# A minibinder against a Burkholderia NUDIX hydrolase

The binder covered a surface of a Burkholderia NUDIX hydrolase made mostly of loops. A largely nonpolar N-terminal stretch lay beside a region rich in arginine and lysine.

Target sequence: MCPRLNSAGITERATTICRSQESVLLVARTASRWTLPGGIIKSDESPAEAASRELEEETGLIGLKLTYAFQFIGPSKLHYIFVTDVPTQSDLRPGKEISLCQWFRYVDVQSLPTGTPTPKIVDRLYNHSCANATDSLAIGV

Starting binder, 76 residues: SMSLFERFRDYMMRNLGMSEEEAARLARELIEAMSEEEKAALAYFLQGDDDDPNSEDDRISAQAQVNYLKEKKAQQ

All structures and outcomes here were predicted by computation, and none was measured.

Initially, Ile60, Ala64 and Tyr68 of binder helix 4 lay along the target's N-terminal stretch. Tyr44 and Phe45 of helix 3 rested on target Pro75 and Ser76, and an aspartate-rich loop joined the two helices. Each round edited the running best, beginning with this design.

## Round 1: Asp58Arg + Ile60Trp

With Asp58Arg + Ile60Trp, predicted binding was severely compromised. In helix 4, Asp58 had grazed target Lys77, while Ile60 had nestled against target Met1, Pro3 and Ile40. The variant could not be placed reliably, so charge repulsion and crowding were only possible explanations.

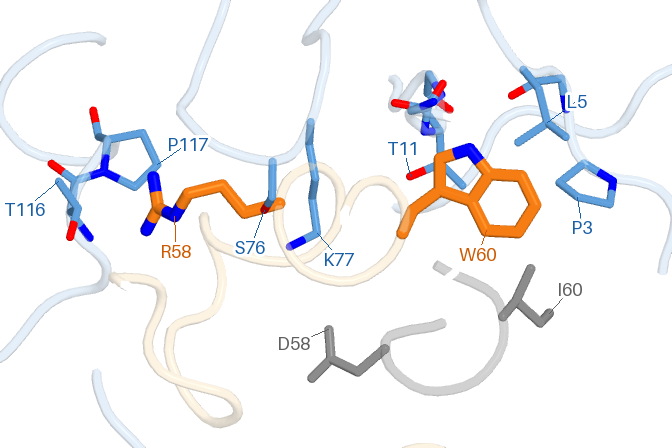
Asp58Arg + Ile60Trp on the earlier pose, with old side chains gray, new ones orange, and target residues, including Pro3 and Lys77, blue. Each close-up shows one of several predicted models, with close polar atoms joined by dashes; a bond that most other predictions lack is treated as absent in the text.

## Round 2: Ser55Asp

The Ser55Asp variant's predicted engagement with the target intensified, and it became the running best. The loop serine had only brushed target Arg29 and Glu97. Aspartate lay against Arg29 and formed a salt bridge, which apparently outweighed the nearby negative charge of Glu97.

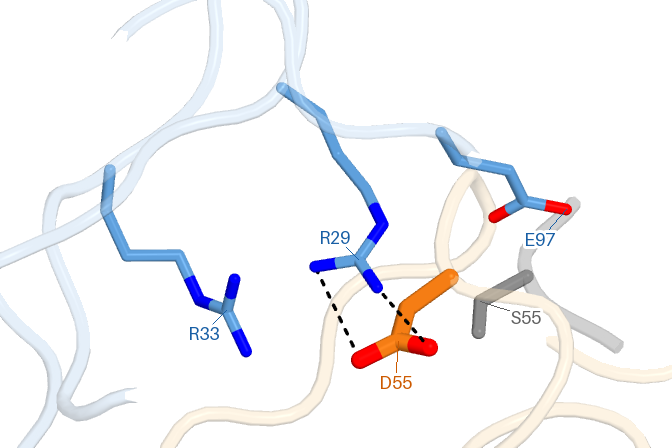
Ser55Asp near target Arg29, Arg33 and Glu97.

## Round 3: Asp52Ala

Computed affinity following Asp52Ala turned out lower, so the edit was dropped. The loop aspartate had hydrogen-bonded to target Ser32 and paired with target Arg33. Alanine's methyl group could do neither, which probably explained the decline.

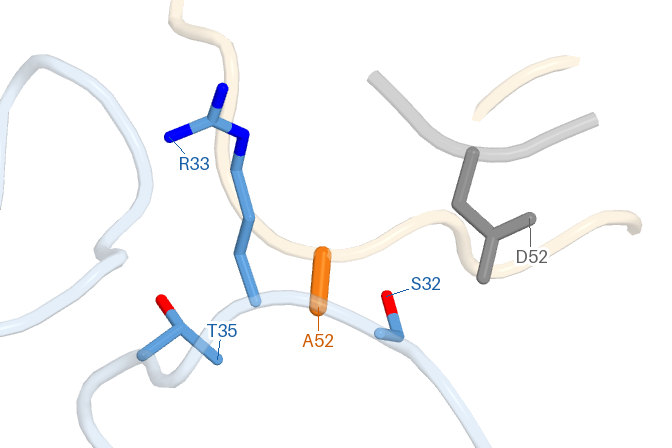
Asp52Ala near target Ser32, Arg33 and Thr35, with the old binder overlaid on the new pose.

## Round 4: Asp51Phe + Asp52Ala + Ile60Met

Owing to Asp51Phe + Asp52Ala + Ile60Met, the modelled complex weakened greatly. The loop aspartates had formed salt bridges with target Lys77 and Arg33, and Ile60 had covered the patch around target Pro3. No dependable pose emerged. Lost charge was a plausible cause, but its effect could not be separated from the methionine's.

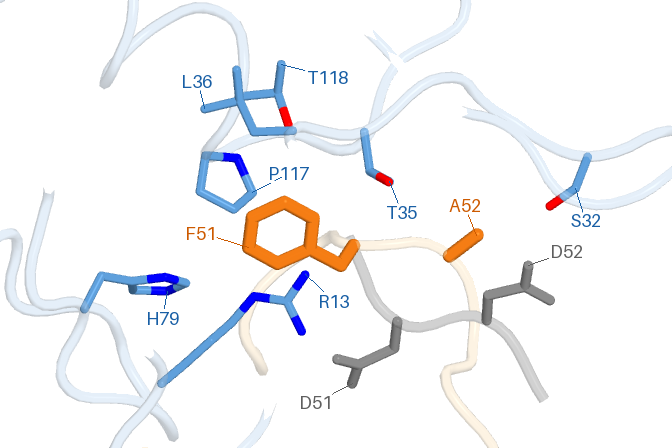
Asp51Phe + Asp52Ala near target Ser32, Thr35, His79 and Pro117.

## Round 5: Ser61Ala + Gln65Tyr

Predicted engagement of the target by the Ser61Ala + Gln65Tyr variant intensified, and both helix 4 edits were kept. Ser61 had hydrogen-bonded to target Thr11 and Arg13, and Gln65 to the backbone of target Ala8. Alanine now simply rested on Thr11, and tyrosine on target Gly9, while binder Asp57 regained a salt bridge to Arg13. Packing may have suited this stretch better than hydrogen bonds that compete with water, though neither edit was tested alone.

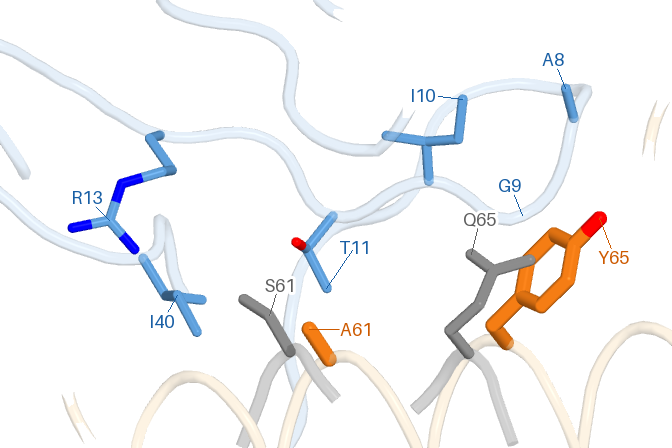
Ser61Ala + Gln65Tyr near target Ala8, Gly9, Thr11 and Arg13.

## Round 6: Asp49Ser + Tyr68Trp

The Asp49Ser + Tyr68Trp variant's affinity was estimated to be lower than that of the running best. Loop residue Asp49 had hydrogen-bonded to target Ser76 and the Lys77 backbone, whereas serine found no lasting partner. In helix 4, tryptophan kept tyrosine's contacts with target Ala8 and Gly9 and added Leu5. The loop edit therefore seemed the likelier cause.

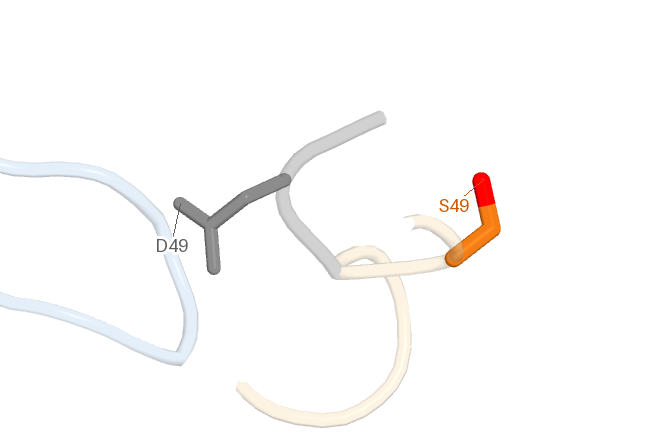
Asp49Ser, with the old binder overlaid on the new pose and no target residue near enough to draw.

## Round 7: Asp52Glu + Asp57Trp

With Asp52Glu + Asp57Trp, binding was expected to suffer badly. Asp52 had by then only skimmed the target, but Asp57 in helix 4 had paired with target Arg13 and leaned on Ile40. Replacing that charge with a bulky ring may have been costly, although there was no trustworthy pose to confirm it.

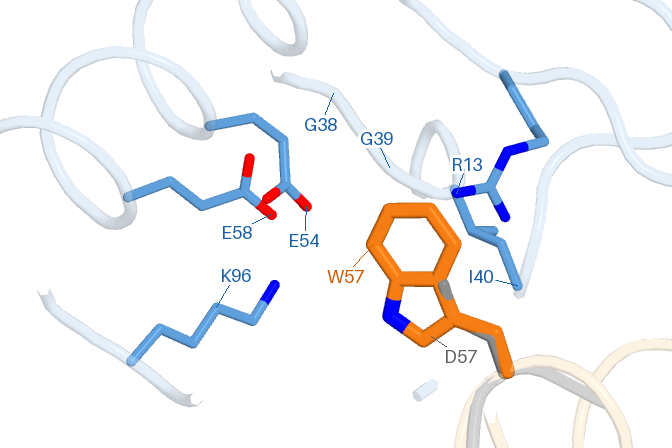
Asp57Trp on the earlier pose, near target Arg13, Ile40 and Lys96.

## Round 8: Phe45Ile + Asp50Asn

The Phe45Ile + Asp50Asn variant's modelled engagement faded. In helix 3, isoleucine touched target Ile10 and Ser76, as phenylalanine had. In the loop, asparagine still hydrogen-bonded to target Thr116 but lacked aspartate's salt bridge to target Arg33. This pointed to lost charge, without excluding poorer packing by isoleucine.

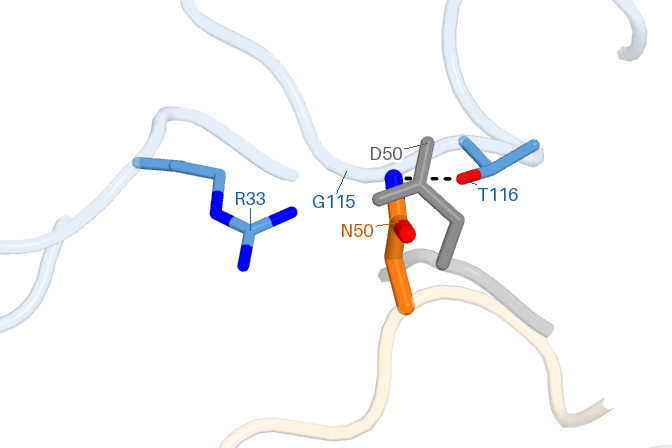
Asp50Asn near target Arg33, Gly115 and Thr116.

## Round 9: Asp51Leu + Asp52Ser + Ile60Val

Predicted affinity following Asp51Leu + Asp52Ser + Ile60Val turned out far lower. Leucine gave up the salt bridge to target Lys77, and serine lost the faint contacts of Asp52. Valine still met target Pro3 and Ile40 but no longer reached Met1. Reduced loop charge and thinner packing could both have contributed.

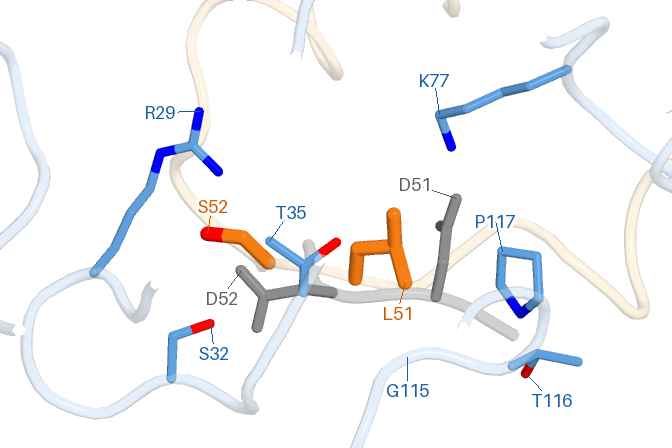
Asp51Leu + Asp52Ser near target Ser32, Thr35 and Lys77.

## Round 10: Ala61Ser + Tyr65Lys

Owing to Ala61Ser + Tyr65Lys, the predicted complex weakened. Serine recovered its hydrogen bonds to target Thr11 and Arg13, and lysine bonded to the target Ala8 backbone instead of covering Gly9. This echoed round 5 in reverse, again suggesting a preference for packing here.

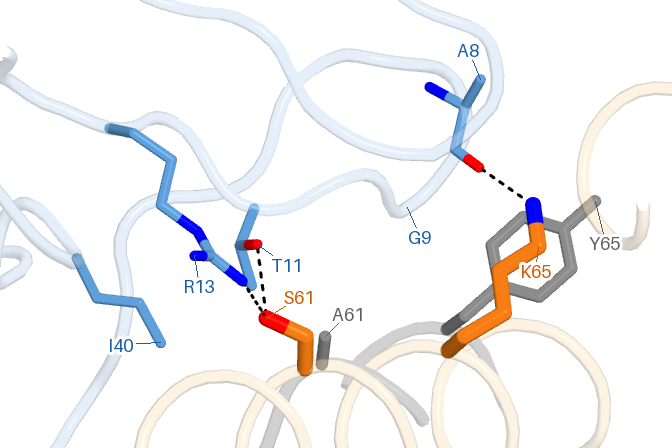
Ala61Ser + Tyr65Lys near target Ala8, Gly9, Thr11 and Arg13.

## Round 11: Asn15Phe + Glu36Pro + Glu56Pro

Computed engagement by the Asn15Phe + Glu36Pro + Glu56Pro variant intensified, and all three edits were carried forward. Binder positions 15 (helix 1) and 36 (helix 3) had no persistent target contact before or after, and Pro56 merely grazed target Arg29 and Glu97. These contacts did not explain the gain. Prolines near the starts of helices may have stiffened the binder, whose Asp49 also shifted toward target Gly115 and Thr116.

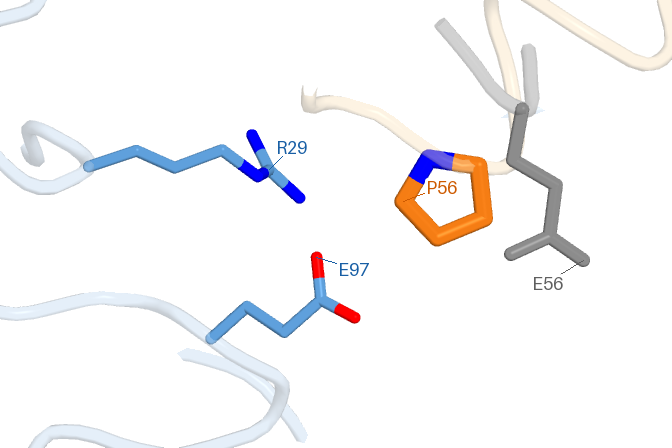
Glu56Pro near target Arg29 and Glu97.

## Round 12: Pro56Ala + Ala64Val

The Pro56Ala + Ala64Val variant's affinity was estimated to be far below that of the running best. In helix 4, Ala56 lost proline's light touch on target Arg29, while Val64 kept contact with target Leu5 and added Thr11. Lost rigidity, crowding or valine's poor helix-forming tendency might have been responsible, but the contacts did not settle it.

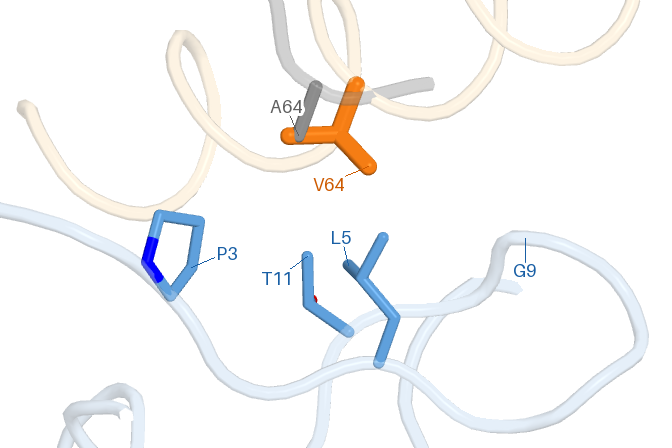
Ala64Val near target Leu5 and Thr11.

## Round 13: Gln47Phe + Asp58Trp + Tyr65His

With Gln47Phe + Asp58Trp + Tyr65His, predicted binding was greatly impaired. Gln47 in helix 3 had brushed target Pro75, Asp58 had bridged target Arg13 and Lys77, and Tyr65 had covered target Gly9 and Ile10. The new arrangement was too uncertain to interpret, though losing Asp58 was a reasonable suspect.

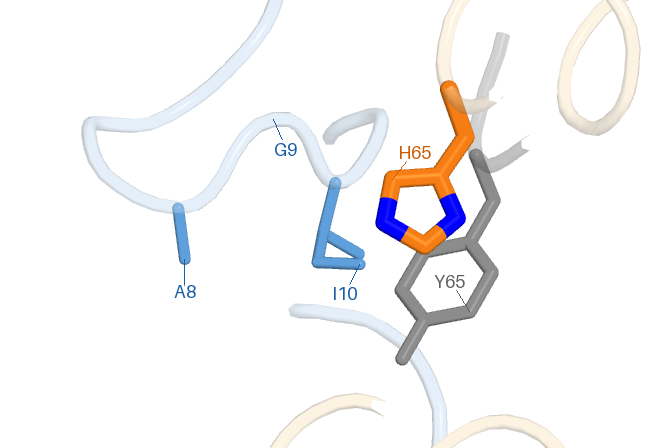
Tyr65His near target Ala8, Gly9 and Ile10.

## Round 14: Tyr65Met

The Tyr65Met variant's predicted engagement remained about steady, and tyrosine stayed in the running best. Methionine retained contact with target Gly9 but not Ile10, suggesting that covering the glycine did not require an aromatic ring.

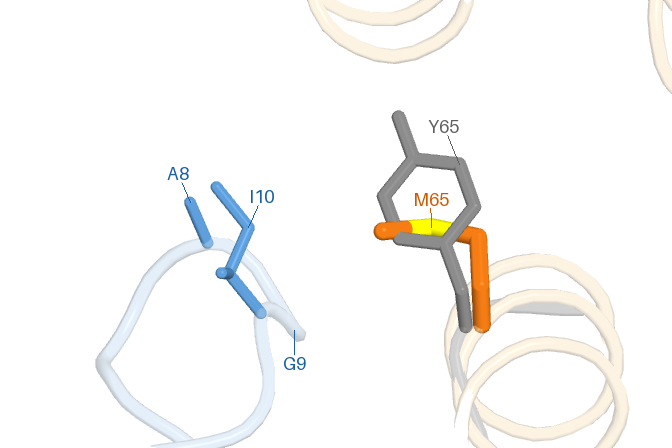
Tyr65Met near target Ala8, Gly9 and Ile10.

## Round 15: Tyr44Val + Asp55Lys + Ala61Asn

Computed affinity following Tyr44Val + Asp55Lys + Ala61Asn turned out much lower. The original residues had met target Pro75, Arg29 and Thr11, respectively, and the variant found no convincing placement. Lysine might have repelled Arg29, but the other edits could also have spoiled packing.

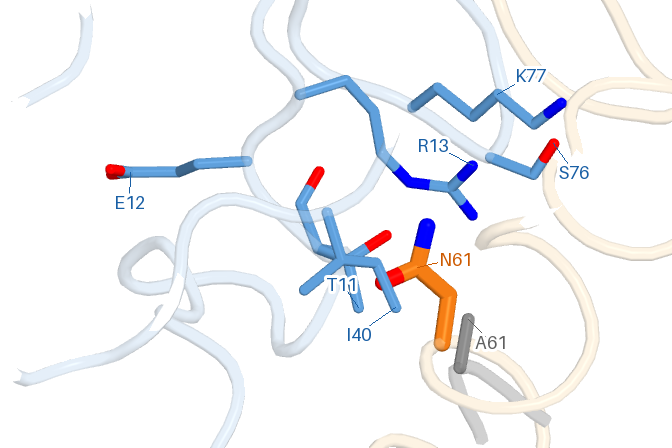
Ala61Asn on the earlier pose, near target Thr11 and Arg13.

## Round 16: Asp55Ala

Owing to Asp55Ala, the modelled complex weakened. The salt bridge from position 55 to target Arg29 shrank to a glancing contact. Binder Asp52 paired with that arginine instead, apparently without making up the loss. Together with round 2, this supported a role for negative charge at position 55.

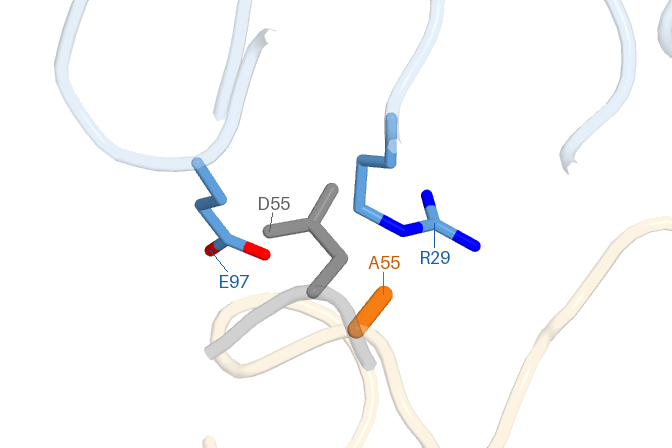
Asp55Ala near target Arg29 and Glu97.

## Round 17: Asp50Tyr

Predicted engagement by the Asp50Tyr variant waned. In the running best, this loop aspartate had formed a salt bridge with target Lys77. Tyrosine instead lay across target Gly115, Thr116 and Pro117, packing that seemingly could not replace the charge.

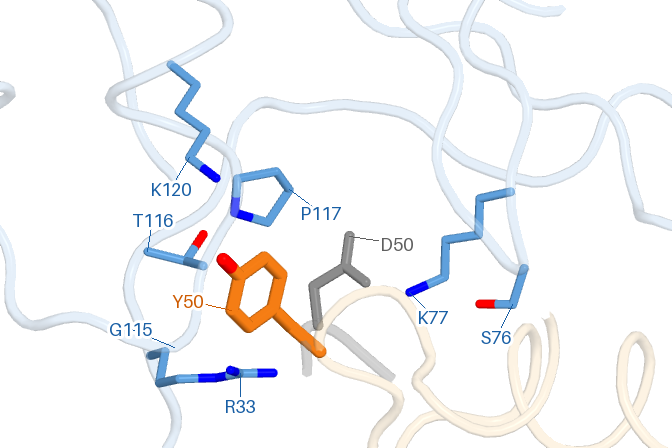
Asp50Tyr near target Lys77, Gly115, Thr116 and Pro117.

## The overall best: Asn15Phe + Glu36Pro + Ser55Asp + Glu56Pro + Ser61Ala + Gln65Tyr

The best design combined the edits of rounds 2, 5 and 11. It was predicted to bind far better than the start, with a confidently modelled interface.

Final binder: SMSLFERFRDYMMRFLGMSEEEAARLARELIEAMSPEEKAALAYFLQGDDDDPNDPDDRIAAQAYVNYLKEKKAQQ

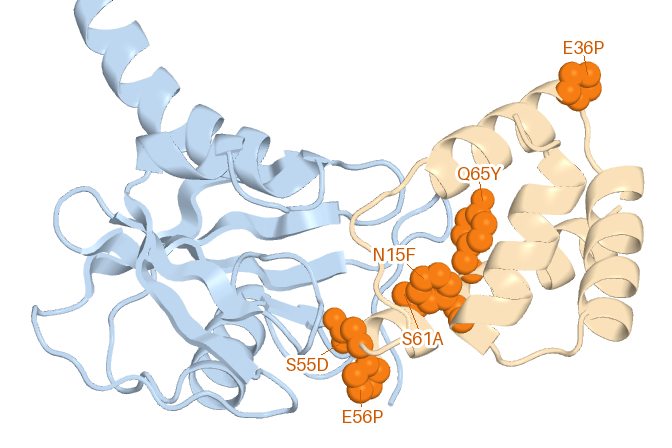
The final complex, with the target pale blue, the binder pale orange and side chains changed from the start as orange spheres.

## What this target wanted from a binder

The predictions favored aspartates at binder positions 49 to 52, 55, 57 and 58, facing the region around target Arg13, Arg29, Arg33, Lys77 and Lys96. Single edits supported Asp50, Asp52 and Asp55, while evidence for the others came from combinations. Several switched partners between models, so the acidic patch may have mattered more than most individual pairings.

Along the target's N-terminal stretch, they favored close packing by binder Ile60, small alanines at 61 and 64, and tyrosine or methionine at 65. Binder Tyr44, Phe45 and Tyr68 supplied further aromatic contacts. Phe15, Pro36 and Pro56 were favored as a group, probably for indirect reasons.

The predictions argued against removing the binder's aspartates, even in exchange for more packing. More tentatively, because these edits never came alone, they also disfavored replacing Ile60, enlarging Ala64, or putting hydrophilic side chains at 61 and 65.